# Fitting a minibinder to the strands of a glycoside hydrolase

A protein surface built from β-strands poses a two-part chemical problem. Its exposed polar groups already have water as a partner, so a binder must replace the hydrogen bonds it disrupts. Its nonpolar groups reward burial, but only by side chains of a complementary shape. Here that surface belongs to a glycoside hydrolase family 5 C-terminal domain-containing protein from Mycobacteriaceae.

The target sequence, possibly one domain of that protein: MVYDPTQPPIGDNVNTANLETLAQPYPQVVAGTPNSWSFDNGVFQFSYSTEHADGTGAFAAGSQTTISVPTVEFPSGYQVTVTGGEVISAPNAPALIIASNAGATAVSVTVSPAATG

The starting 63-residue minibinder: SNYAGRRRYQFTFIAKSRAEADRLRRESIRYARRRLGAVPLRVAVVPDDLEGILFLMLDFIEQ

A model of the two together, with the target as the first chain:
């Protein structure tokens, strides 16, 4: 199932604040079970465990999680900090792809504006 | 943000179908409005990589 971030979310009381959420980074597919996410002050954070949500075990090492990172929120590019995984997508790609490390039980991702230089 | 000092509430639900995700979304928005005084900031439906599970991720802000 694909969520289109350019469309308003379905729900009661959609307003101007929801327009900000349309441009936010979001996970498209997760190789695990989400723990938390936030997008505050231009910094996106997302964490997940590598376990299947149905209790049947863990996703294999190298399993991929995809995060949409809209360029409008990062006009000068972005930088990524990851624990438990590695970035395998191209720098500044609109689809950020994380592969889990062997033995990781959790992955934590932080996306922030690129340092000005 | 305009929301400094306001509480935020985050919910994540497991759904096996779009219909179940839609029901949980509606119930959660109602719960947040009535019990928490909160409105949605973000709603996302996120499939897992291989298993056909949908995660409904909701973020609310106190009014």
């Amino acid at each position: 199932m694909v969520y289109d971030p350019t469309q308003p979310p379905i729900g009661d009381n959609v307003n101007t604040a929801n327009l900000e959420t349309l441009a936010q980074p979001y996970p498209q597919v997760v190789a695990g079970t989400p723990n938390s996410w936030s997008f505050d002050n231009g910094v996106f954070q997302f964490s997940y465990s590598t376990e299947h949500a149905d209790g049947t075990g863990a996703f294999a090492a190298g399993s991929q999680t995809t995060i949409s990172v809209p360029t409008v929120e990062f006009p000068s590019g972005y930088q990524v900090t990851v624990t438990g995984g590695e970035v395998i997508s191209a720098p500044n790609a609109p689809a950020l792809i994380i592969a889990s490390n062997a033995g990781a039980t959790a992955v934590s991702v932080t996306v922030s504006p690129a340092a000005t230089g | 943000s305009n929301y400094a000092g306001r509480r935020r509430y985050q919910f994540t639900f497991i759904a096996k179908s779009r219909a179940e995700a839609d029901r949980l979304r509606r119930e959660s928005i109602r719960y947040a409005r009535r019990r928490l005084g909160a409105v949605p900031l973000r709603v996302a439906v996120v499939p897992d990589d291989l298993e056909g599970i949908l995660f409904l991720m909701l973020d609310f802000i106190e009014q």

No experiment backs the structures or outcomes described here; all are computed predictions. A script chooses the mutations, always in the binder, and each mutant is compared with its parent, the best design so far.

## 1. P47L and D48E

P47L and D48E, neighbours in the binder's third strand, are together predicted to be deleterious. Leucine frees a backbone NH and glutamate lengthens an acidic side chain, but neither parent nor mutant docks reliably enough to assign contacts.

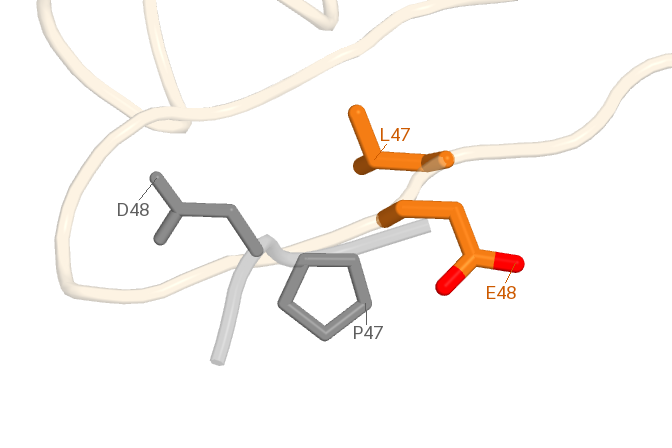
P47L and D48E with the parent overlaid on the mutant's pose, old side chains gray and new ones orange; target residues, otherwise blue, are too distant to draw. The close-ups each come from a single predicted structure, whose polar contacts are dashed; the discussion ignores those that don't recur across predictions.

## 2. R18I and R33H

With R18I and R33H in the first helix, the mutant is inferior by the score. Two positive charges give way to a hydrocarbon and a mostly neutral ring, and the binder's placement remains uncertain.

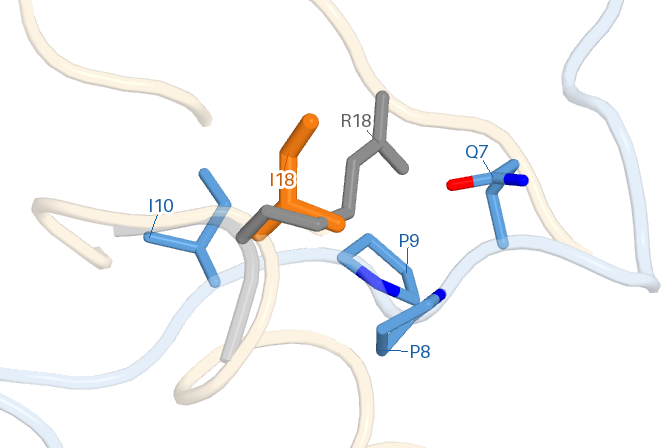
R18I with target Q7, P8, P9 and I10, the parent overlaid on the mutant's pose.

## 3. Y3F and R33Q

Pairing Y3F with R33Q is predicted to be deleterious. A loop loses a hydroxyl and the helix loses a charge, with no dependable interface to explain the result.

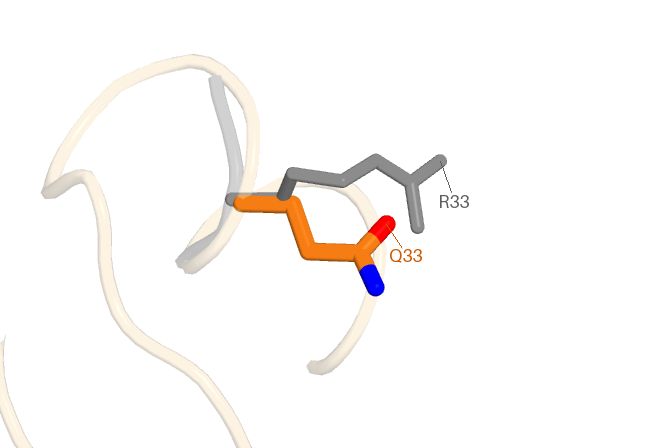
R33Q with the parent overlaid on the mutant's pose and no target residue near enough to show.

## 4. R42E and E51I

The loop mutations R42E and E51I yield an inferior design by the score. One reverses a charge and the other makes an acidic position hydrophobic. The model still cannot place the binder with confidence.

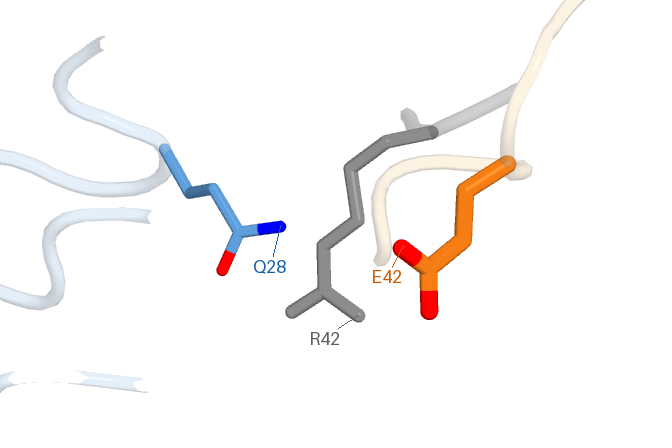
R42E with target Q28, the parent superimposed on the mutant's pose.

## 5. R33G, F55K and M57L

R33G in the helix joins F55K and M57L in the fourth strand, and the set is predicted to be deleterious. Glycine tends to loosen helices and lysine is costly to bury, but without a settled pose these are only possible reasons.

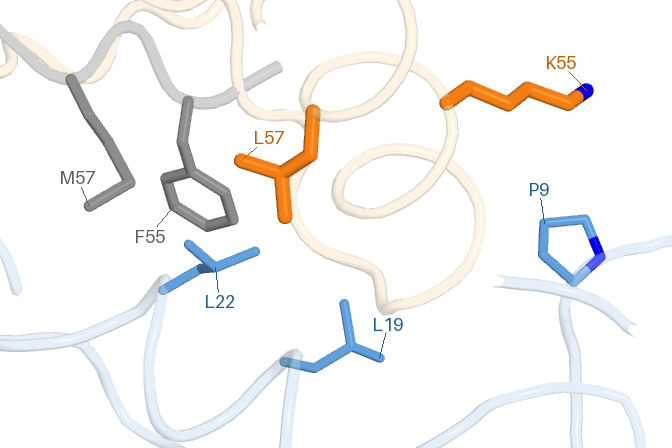
F55K and M57L with target P9, L19 and L22, the parent superimposed on the mutant's pose.

## 6. R8V, Q10L and R18E

The mutant carrying R8V, Q10L and R18E is inferior by the score. The first strand becomes greasier and a helix charge flips, yet no convincing binding mode emerges.

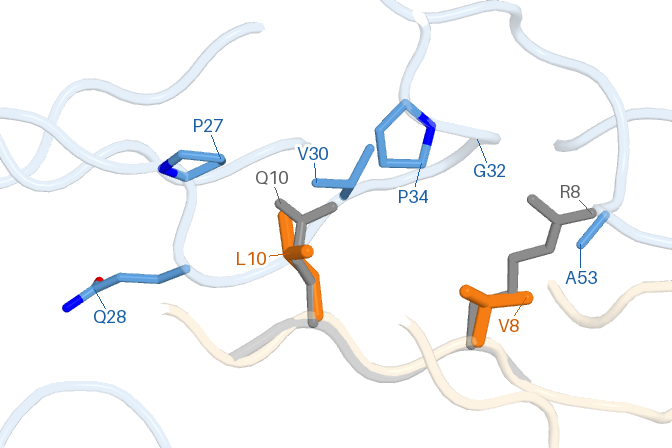
R8V and Q10L with target P27, Q28, V30, G32, P34 and A53, the parent overlaid on the mutant's pose.

## 7. P47L and L58M

P47L in the third strand and L58M in the fourth are jointly predicted to be deleterious. Both introduce more flexible hydrophobic residues, and the docking stays unresolved.

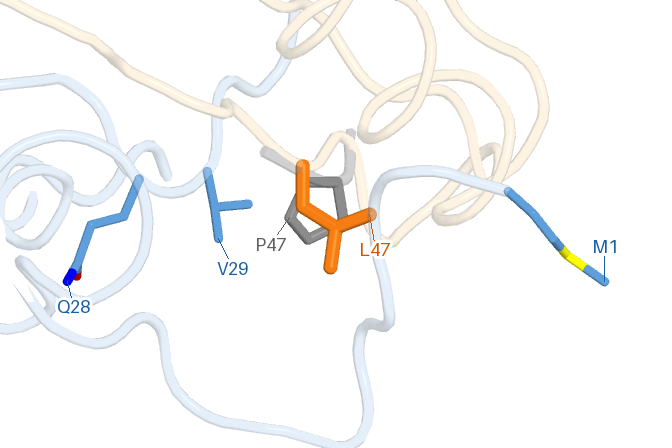
P47L with target M1, Q28 and V29.

## 8. V45L and M57F

V45L and M57F leave the design inferior by the score. They enlarge hydrophobic side chains on the third and fourth strands without producing trustworthy contacts. The starting design is still the parent.

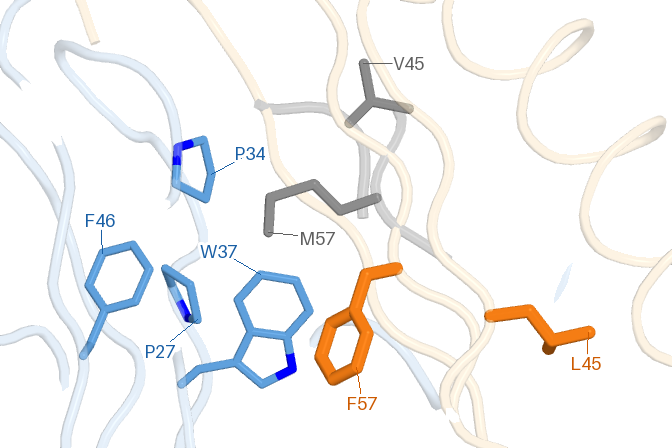
V45L and M57F with target P27, P34, W37 and F46.

## 9. V43P and P47L

Combining V43P with P47L is predicted to be strongly beneficial, and this mutant becomes the parent. A defined interface now appears. In a binder loop, P43 rests against target T21 and Q24, with a backbone hydrogen bond to the latter. On the third strand, L47 lies against target P27, Q28 and V30.

Proline may stiffen the loop in a useful shape, while leucine may allow a more regular strand and cover nonpolar target surface. P47L does not rescue mutants 1 or 7, and V43P is never tested alone, so the credit belongs to the pair.

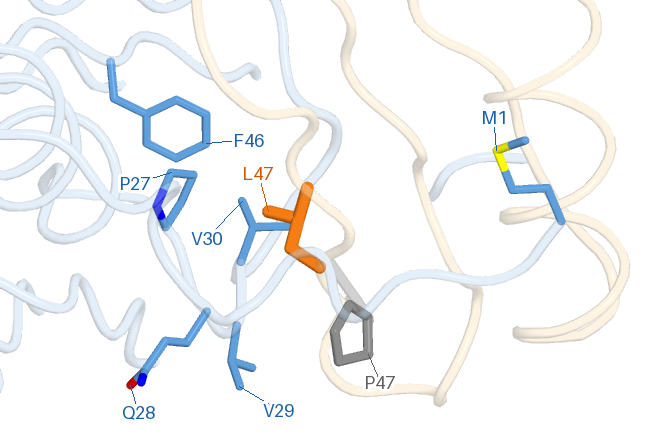
P47L with target M1, P27, Q28, V29, V30 and F46.

## 10. P43E, E51H and F55A

P43E, E51H and F55A make a mutant far inferior by the score. In the parent, P43 meets target T21 and Q24, and loop residue E51 hydrogen-bonds to target H52 and leans on target F59. Binder F55 covers target V30, T33, P34 and A53.

The mutant has no reliable pose. Alanine cannot fill the space of a phenyl ring, which plausibly matters, but either of the other mutations could also be responsible.

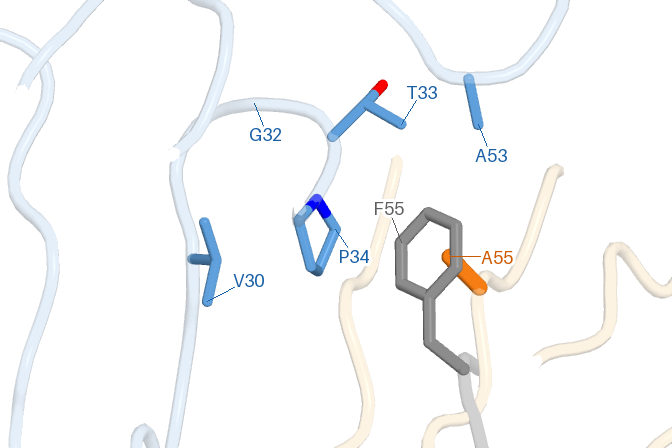
F55A with target V30, G32, T33, P34 and A53.

## 11. P43S and E51L

The pair P43S and E51L is predicted to be strongly deleterious. Binder S43 gives up the proline's contacts and only grazes target W37. Binder L51, whose side chain cannot hydrogen-bond, leaves target H52 and F59 for target D54.

The pose also moves. Binder V45 loses target Y26 and W37, and binder L47 loses target P27. Instead, binder A44 meets target W37 and binder V46 meets target P27 and V29. This handover to neighbouring residues suggests that the strand slips out of its favored alignment.

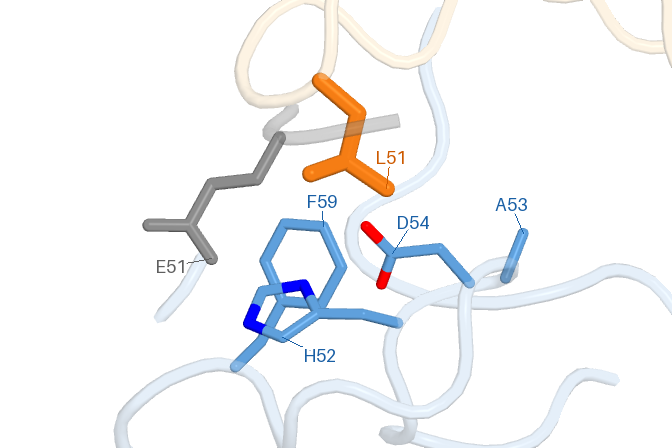
E51L with target H52, A53, D54 and F59.

## 12. R8K and M57Y

With R8K and M57Y, the design is far inferior by the score. The parent's R8, on the first strand, forms a salt bridge with target D40, while its M57 nestles among target P27, P34, W37 and F46.

The mutant can no longer be placed reliably. Lysine keeps the charge but has less reach, and tyrosine brings a rigid ring and a hydroxyl to a nonpolar patch. Either could spoil the fit.

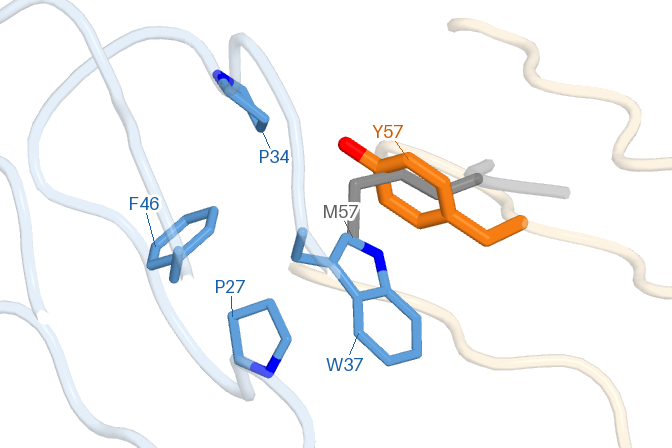
M57Y with target P27, P34, W37 and F46.

## 13. D48E and L58M

D48E and L58M together are superior by the score, and both pass into the new parent. Binder position 48 makes backbone-to-backbone hydrogen bonds with target Q28 and V30 before and after, while position 58 has no lasting contact in either design.

The contacts do not explain the gain, although glutamate generally suits strands better than aspartate. Both mutations appear in earlier inferior mutants, so their value may depend on context.

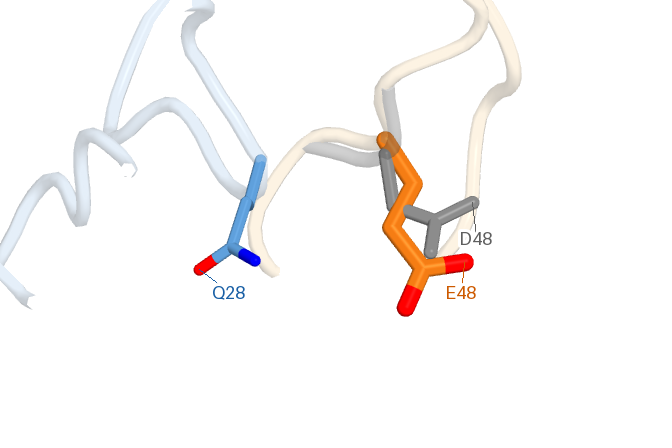
D48E with target Q28.

## 14. T12I, A15V and R18Y

The trio T12I, A15V and R18Y is predicted to be beneficial and is carried forward. On the first strand, T12 only brushes target P34, whereas I12 sits against target P34 and N35. Binder positions 15, in a loop, and 18, in the helix, make no consistent contact before or after.

Elsewhere, binder L47 gains target V29, P34 and F46, while binder D49 loses target V30. Isoleucine keeps threonine's strand-friendly branching and adds nonpolar surface, making it a plausible contributor, though its effect is not isolated.

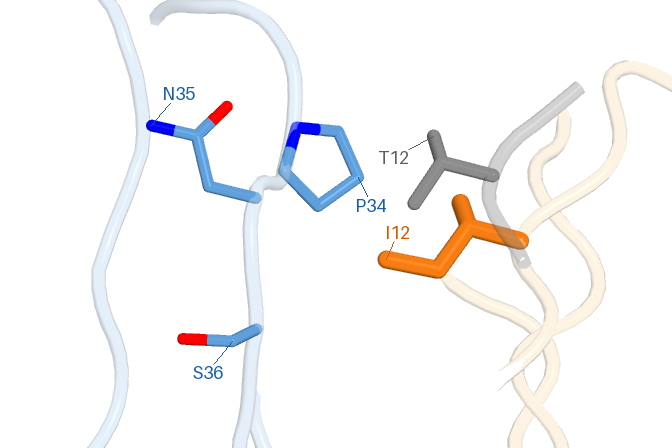
T12I with target P34, N35 and S36.

## 15. L47W, E48D and L50E

L47W, E48D and L50E are predicted to be strongly deleterious as a group. The parent's L47 fits against target P27 through V30, P34 and F46. Its E48 pairs with the target backbone at Q28 and V30. In the following loop, its L50 bonds backbone to backbone with target V30 and touches target A31 and F59.

The mutant loses its well-defined pose. Tryptophan may be too bulky, aspartate may weaken the strand, and glutamate would put a charge against nonpolar surface.

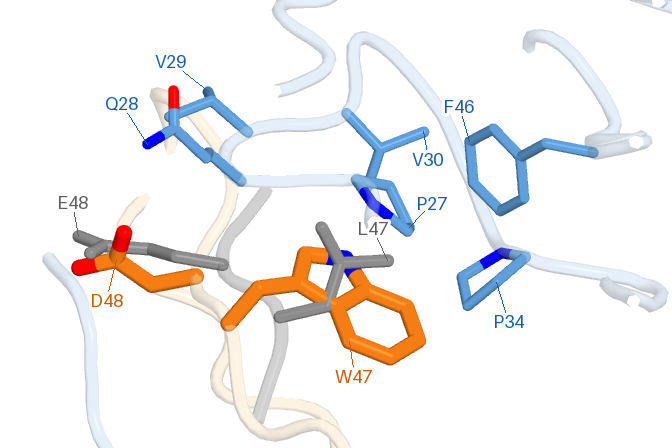
L47W and E48D with target P27, Q28, V29, V30, P34 and F46, the mutant overlaid on the parent's pose.

## 16. Q10N, R42V and D49E

Q10N, R42V and D49E give a mutant far inferior by the score. Binder Q10 lies against target S36 and W37 and hydrogen-bonds to the latter's backbone, but the shorter asparagine scarcely reaches them. At binder position 42, valine still touches target W37 but loses arginine's salt bridge to target D40 and hydrogen bond to the backbone of target F39.

Binder E49 retains contact with target F59 and adds a hydrogen bond to the backbone of target A53. As the pose shifts, binder L50, I53 and F55 gain target V29, A53 and V30, respectively. These additions apparently cannot offset the lost polar contacts.

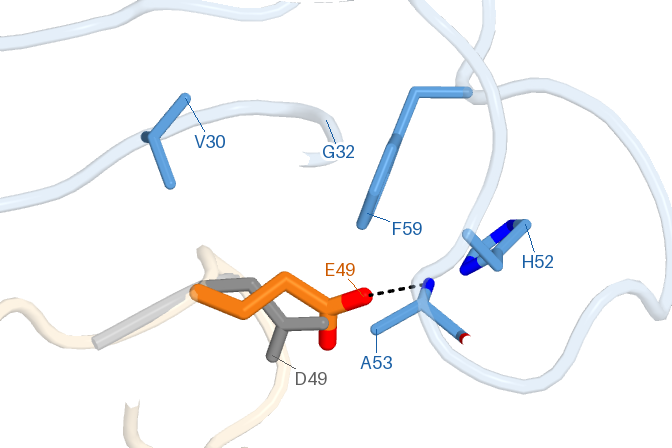
D49E with target V30, G32, H52, A53 and F59.

## What this target wants

The best design is mutant 14, which carries T12I, A15V, R18Y, V43P, P47L, D48E and L58M. It is far superior to the start by the score, and its interface is confidently predicted.

Its sequence: SNYAGRRRYQFIFIVKSYAEADRLRRESIRYARRRLGAVPLRPAVVLEDLEGILFLMMDFIEQ

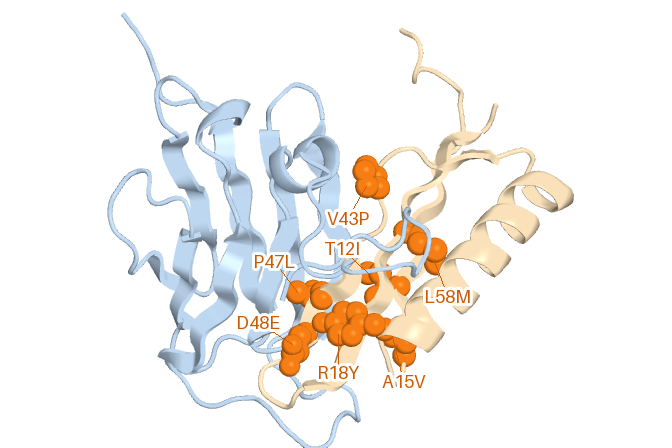
The final complex, with the target pale blue, the binder pale orange and side chains that differ from the start as orange spheres.

The predictions favor backbone pairing of binder E48 and L50 with the target strand at Q28 and V30, surrounded by well-fitted hydrophobic side chains. Binder L47 and M57 share the patch around target P27 and P34, with branched I12 and aromatic F55 also meeting target P34. Binder V45 covers target Y26 and W37, and proline is favored at binder position 43, beside target Q24.

Long polar side chains complete the modelled interface. Binder R8 and R42 pair with target D40, binder Q10 reaches the backbone of target W37, and binder E51 hydrogen-bonds to target H52.

Because the mutations come in groups, the cautions are inferences. The predictions disfavor mutants that replace the binder's P43, put bulky rings at 47 or 57, shrink F55, charge position 50, or shorten the polar side chains that reach the target.